Q: The target is hemerythrin from Heliobacteriaceae: MFKWDEKYKIGIWQIDEQHQELFRIAGQAYNLLNETREDKFDDIIEVIKELQRYTVYHFNTEEGFMTEHNYDGFRVQKQQHGEFVNKIYSIEAEQINEDQEDFILGLLCYVSEWLINHILEEDMKMVKLKRLRA

The starting binder is a nanobody, numbered sequentially along its chain: QVQLVESGGGLVQAGGSLRLSCAASGFTFDIEYTHWYRQAPGKEREWVAAIRTRGGSTHYADSVKGRFTISRDNAKNTVYLQMNSLKPEDTAVYYCNVDAMTRDSRLKFYWGQGTQVTVSA

A: All structures and binding effects here are computed predictions, not experimental findings.

Q: The binder's R103, in CDR3, has no lasting contact with the target. Is predicted binding diminished in the R103L variant?

A: No, it is enhanced, and R103L is carried forward. The leucine only grazes target R53, so the gain may come from removing a positive charge near that arginine more than from new packing.

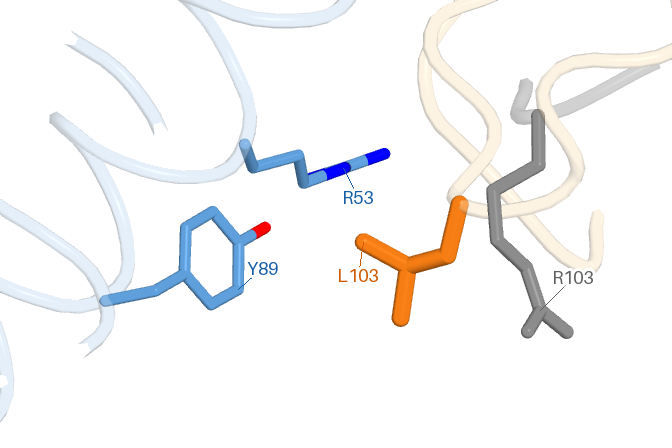
R103L beside target R53 and Y89, with the old side chain gray, the new one orange and target residues blue. Each close-up shows one of several predicted models, with close polar atoms joined by dashes; the discussion ignores those that don't recur across predictions.

Q: The binder's D99, also in CDR3, hydrogen-bonds to target Q14. Is D99E a predicted upgrade over the best design so far?

A: Yes, it's an upgrade in the model, and it stays. E99 keeps the bond to target Q14 and adds one to Y57, probably because glutamate reaches one carbon farther. The design improves even though binder E32 loses its contacts with target Q18 and Y54.

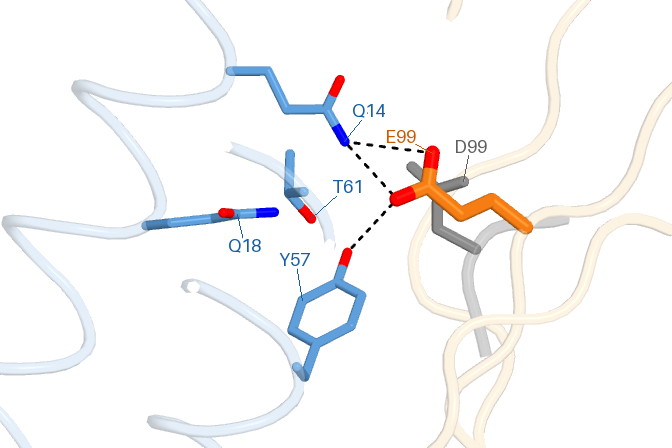
D99E with target Q14, Q18, Y57 and T61.

Q: The binder's next residue, A100, makes no consistent target contact. Is A100T expected to engage the target more strongly?

A: No, about as strongly in the model, so alanine stays. Threonine just brushes target Y57, apparently too lightly to matter.

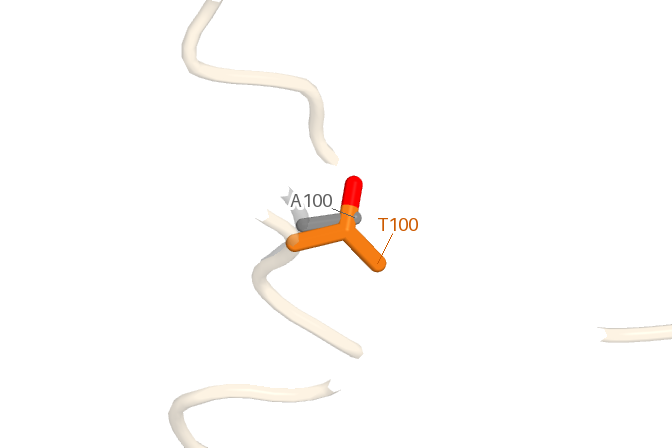
A100T, with no target residue near enough to draw.

Q: In the binder, E32 of CDR1 rests against target Y57, and T102 of CDR3 grazes target R53. Does E32M+T102W tighten or loosen the modelled complex?

A: It loosens the modelled complex, and the pair is dropped. M32 lies against target Y54 and Y57, and W102 makes a backbone hydrogen bond with target R53. These added contacts don't explain the decline, and neither mutation can be blamed alone.

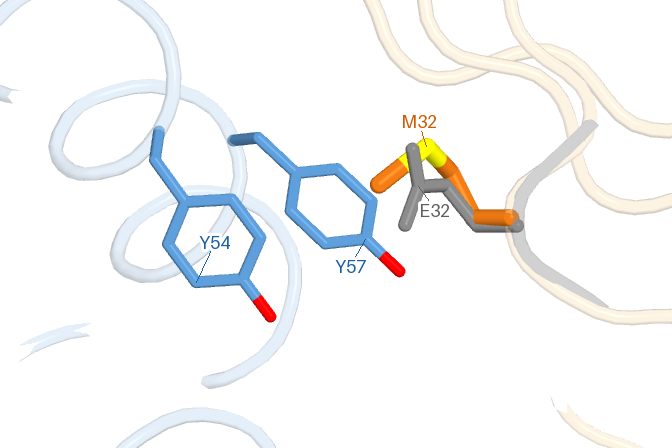
E32M with target Y54 and Y57.

Q: Binder E32 still rests on target Y57, while S105 in CDR3 sits against target V56. Is E32I+S105Y predicted to be the better binder?

A: No, it is predicted to be far worse and is discarded. The model cannot place it reliably on the target. A bulky tyrosine might crowd the helix, or a branched isoleucine might fit poorly, but the two effects can't be separated.

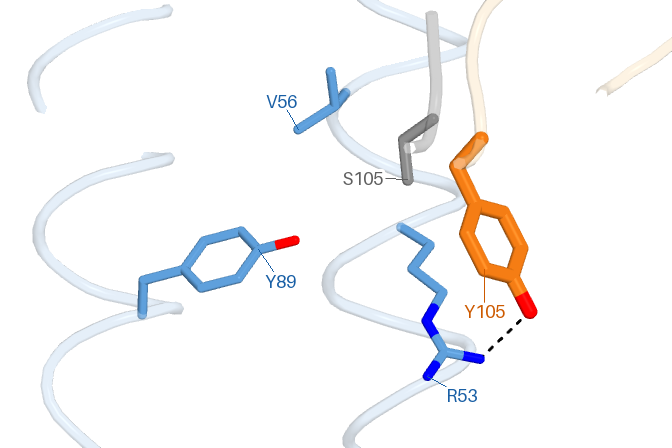
S105Y with target R53, V56 and Y89.

Q: The binder's H59, in CDR2, touches target W13 and E17 and hydrogen-bonds to the latter. What is the expected binding outcome of H59F?

A: Binding is expected to be severely impaired, so histidine stays. No dependable binding arrangement emerges. Phenylalanine keeps a flat ring but has no hydrogen-bond donor, which suggests that the polar link to target E17 matters.

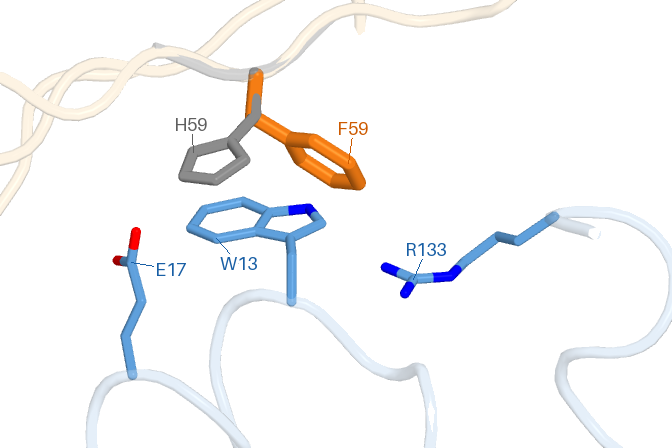
H59F overlaid on the earlier design's pose, with target W13, E17 and R133.

Q: M101, in the binder's CDR3, lies against target R53 and Y57. Is predicted binding diminished in the M101E variant?

A: Yes, greatly, and the mutation is rejected. Its position on the target is uncertain. Glutamate could in principle pair with target R53, but this spot seems to need methionine's flexible, nonpolar chain against the tyrosine ring.

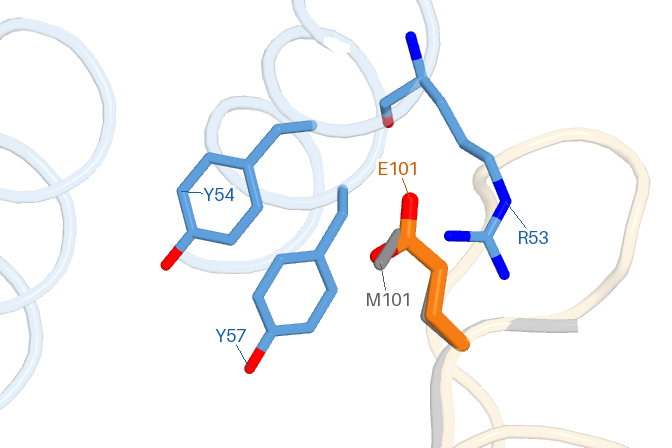
M101E overlaid on the earlier design's pose, with target R53, Y54 and Y57.

Q: The binder's R52, in CDR2, forms a salt bridge with target E21. Is R52Y a predicted upgrade for binding?

A: No, the model makes it a large downgrade, so arginine stays. There is no trustworthy complex to inspect. Tyrosine cannot form that salt bridge, and the acidic patch of target E17 and E21 probably favors a positive partner here.

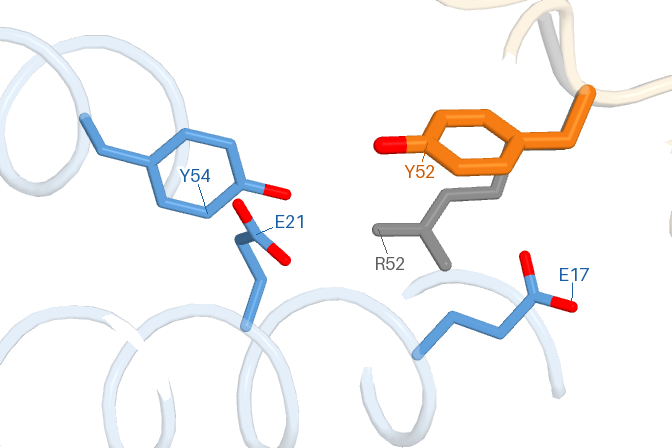
R52Y overlaid on the earlier design's pose, with target E17, E21 and Y54.

Q: In the binder's CDR3, S105 touches target V56, and L107 touches target Y57 and N60. Is S105G+L107I expected to engage the target more strongly?

A: Yes, more strongly in the model, and both mutations are kept. G105 makes a backbone-to-backbone hydrogen bond with target Y57 and a backbone bond to N60. I107 keeps leucine's contacts and adds target T61, while binder M101 gains a backbone bond to target R53. Glycine may let the loop settle closer while isoleucine covers more of the helix, though neither can be credited alone.

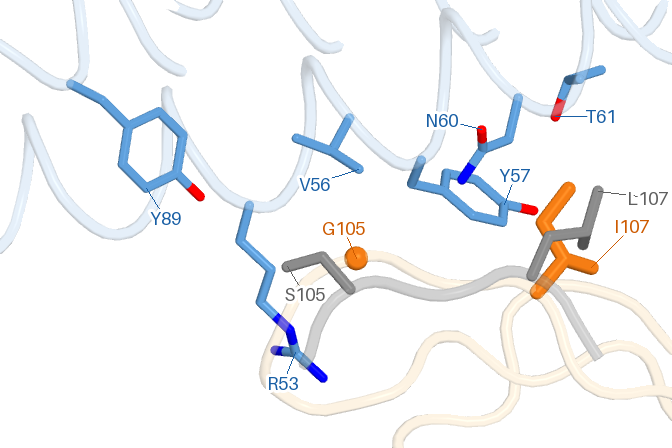
S105G+L107I with target R53, V56, Y57, N60 and T61.

Q: Binder E32 leans on target Y57, and binder L103 now has a backbone hydrogen bond with target R53. Does E32T+L103G tighten or loosen the modelled complex?

A: Neither; predicted binding is about the same, and the best design so far stands. T32 touches target Y57 and hydrogen-bonds to it, while G103 loses the backbone bond and only skims target R53. A gain and a loss may be cancelling.

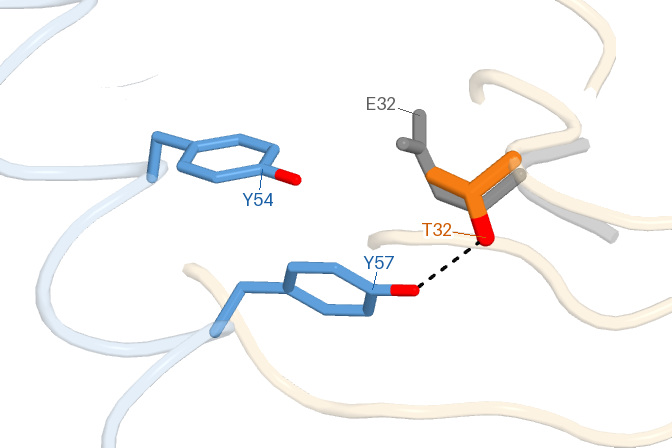
E32T with target Y54 and Y57.

Q: Binder E99 hydrogen-bonds to target Q14 and Y57, and binder I107 covers target Y57, N60 and T61. Is E99A+I107L predicted to be the better binder?

A: No, it is predicted to be far worse, and neither mutation stays. The model finds no convincing placement. Earlier designs tolerate leucine at 107, so losing glutamate's hydrogen bonds is the likelier cause, although this pair doesn't isolate it.

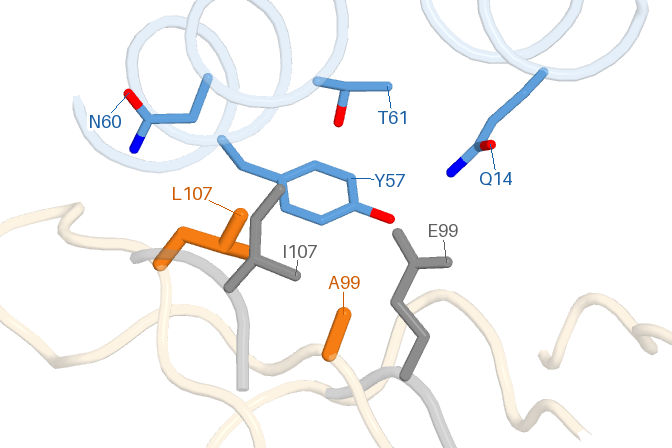
E99A+I107L with target Q14, Y57, N60 and T61.

Q: Binder E32 remains against target Y57, and binder A100 has no regular partner. What binding outcome is expected for E32Q+A100T?

A: It is likely improved over the best design so far, and both mutations are carried forward. Q32 still rests on target Y57, which T100 grazes. Binder R54 gains contact with target R24, while binder L103 loses its backbone bond to target R53. A100T alone makes little difference in an earlier design, so removing the charge at 32 may help, perhaps together with the threonine. The contacts give no clear explanation.

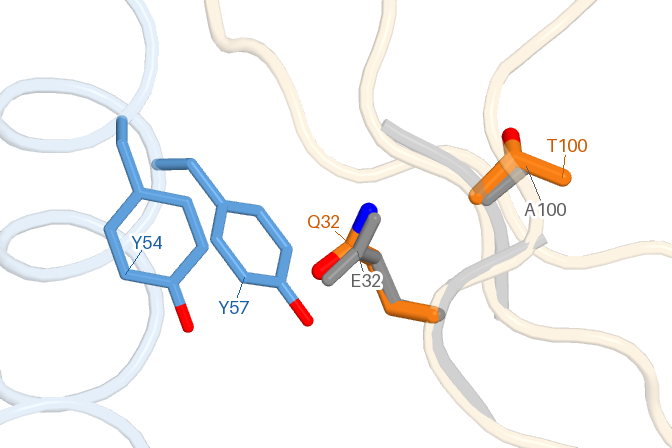
E32Q+A100T with target Y54 and Y57.

Q: The binder's Y33, in CDR1, lies against target W13 and Q14 and hydrogen-bonds to E17. Binder L103 now only brushes target R53. Is predicted binding diminished in the Y33R+L103A variant?

A: Yes, sharply, and the pair is dropped. R33 keeps the packing, bonds to the backbone of target Q14 and forms a salt bridge with target E17, while A103 still brushes target R53. However, binder E99 loses its bond to target Q14. That loss, or the missing aromatic ring, may outweigh the salt bridge, and L103A could also contribute.

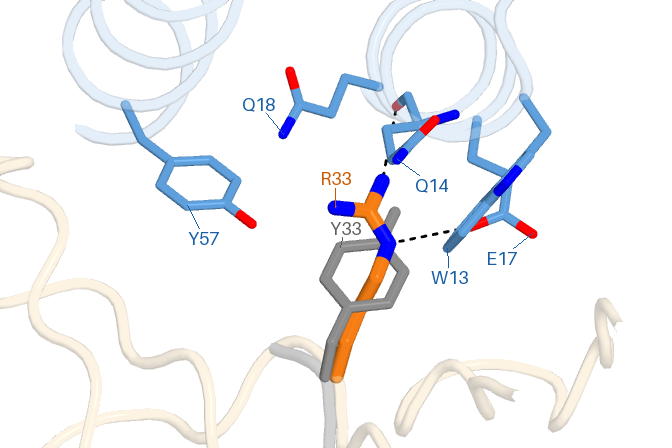
Y33R with target W13, Q14, E17, Q18 and Y57.

Q: Binder H59 still touches target W13 and E17, with a hydrogen bond to the glutamate. Is H59L a predicted upgrade?

A: No, it's a steep downgrade in the model, and histidine remains. The variant has no reliable docked position. Leucine, like phenylalanine, cannot hydrogen-bond through its side chain, so nonpolar bulk alone seems insufficient here.

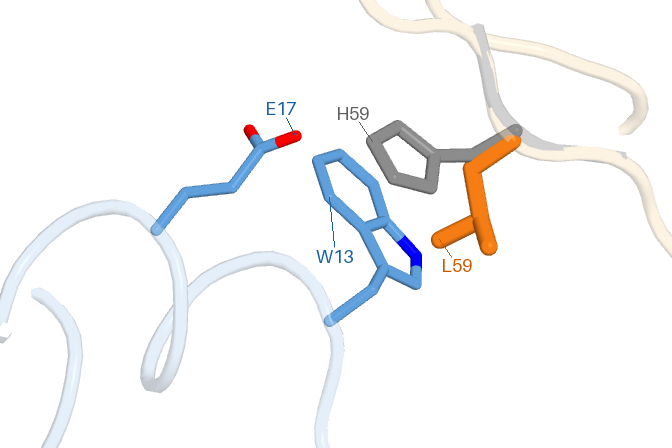
H59L overlaid on the earlier design's pose, with target W13 and E17.

Q: Binder G105 hydrogen-bonds through its backbone to target Y57 and N60. Is G105A expected to engage the target more strongly?

A: No, less strongly in the model, so glycine stays. A105 touches target R53, V56 and Y57 and keeps the bond to N60, but loses the one with Y57's backbone. Binder L103 regains its backbone bond to target R53. Even a methyl group may hinder the loop's close approach, which fits the poorer designs carrying serine or tyrosine here.

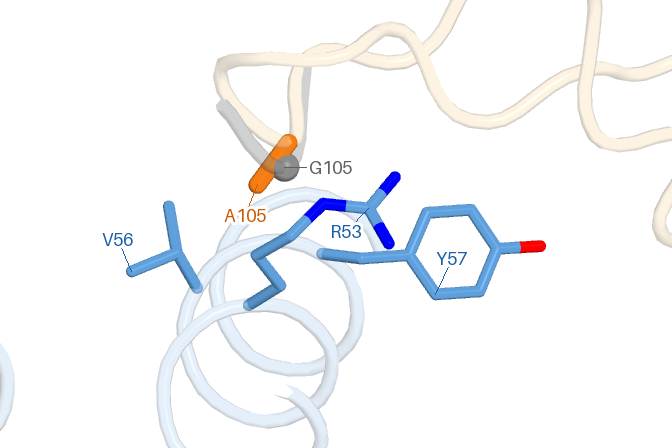
G105A with target R53, V56 and Y57.

Q: Which design is best overall?

A: The one carrying E32Q+D99E+A100T+R103L+S105G+L107I, which has a confidently modelled interface and is predicted to bind far better than the start: QVQLVESGGGLVQAGGSLRLSCAASGFTFDIQYTHWYRQAPGKEREWVAAIRTRGGSTHYADSVKGRFTISRDNAKNTVYLQMNSLKPEDTAVYYCNVETMTLDGRIKFYWGQGTQVTVSA

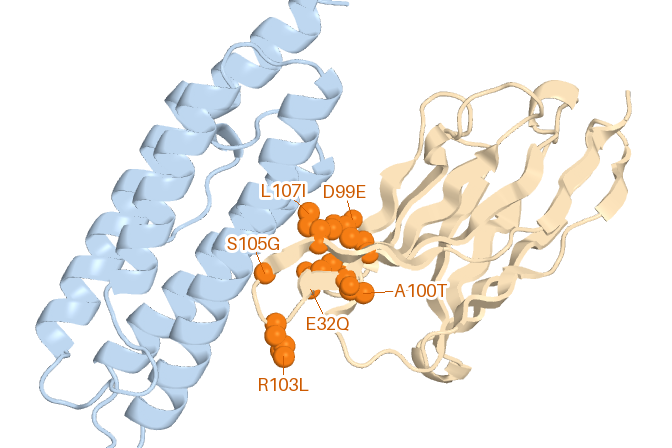
The whole final complex, with the target pale blue, the binder pale orange and side chains that differ from the start as orange spheres.

Q: What does this target want from a binder?

A: The predictions favor covering two helical patches. On the first, target W13 is met by binder Y33, W47, A50 and H59. Target E17 takes hydrogen bonds from binder Y33, S57 and H59, and binder R52 and R54 supply positive charge for target E21, with R52 also pairing with E17. Rings that can also donate a hydrogen bond appear to suit binder positions 33 and 59.

A glutamate at binder position 99 links the patches through target Q14 and Y57. Along the second, from target R53 to T61, the predictions favor nonpolar side chains at binder 101 and 107, and glycine at 105 for close backbone bonding. Target R53 takes a salt bridge from binder D30 and backbone bonds from binder M101 and T102. Binder position 32 is less clear, with glutamine favored only as part of a pair.

The predictions argue against arginine at binder position 103, a negative charge at 101, any side chain at 105, and giving up the charge at 52 or the hydrogen bonds at 59 and, probably, 99.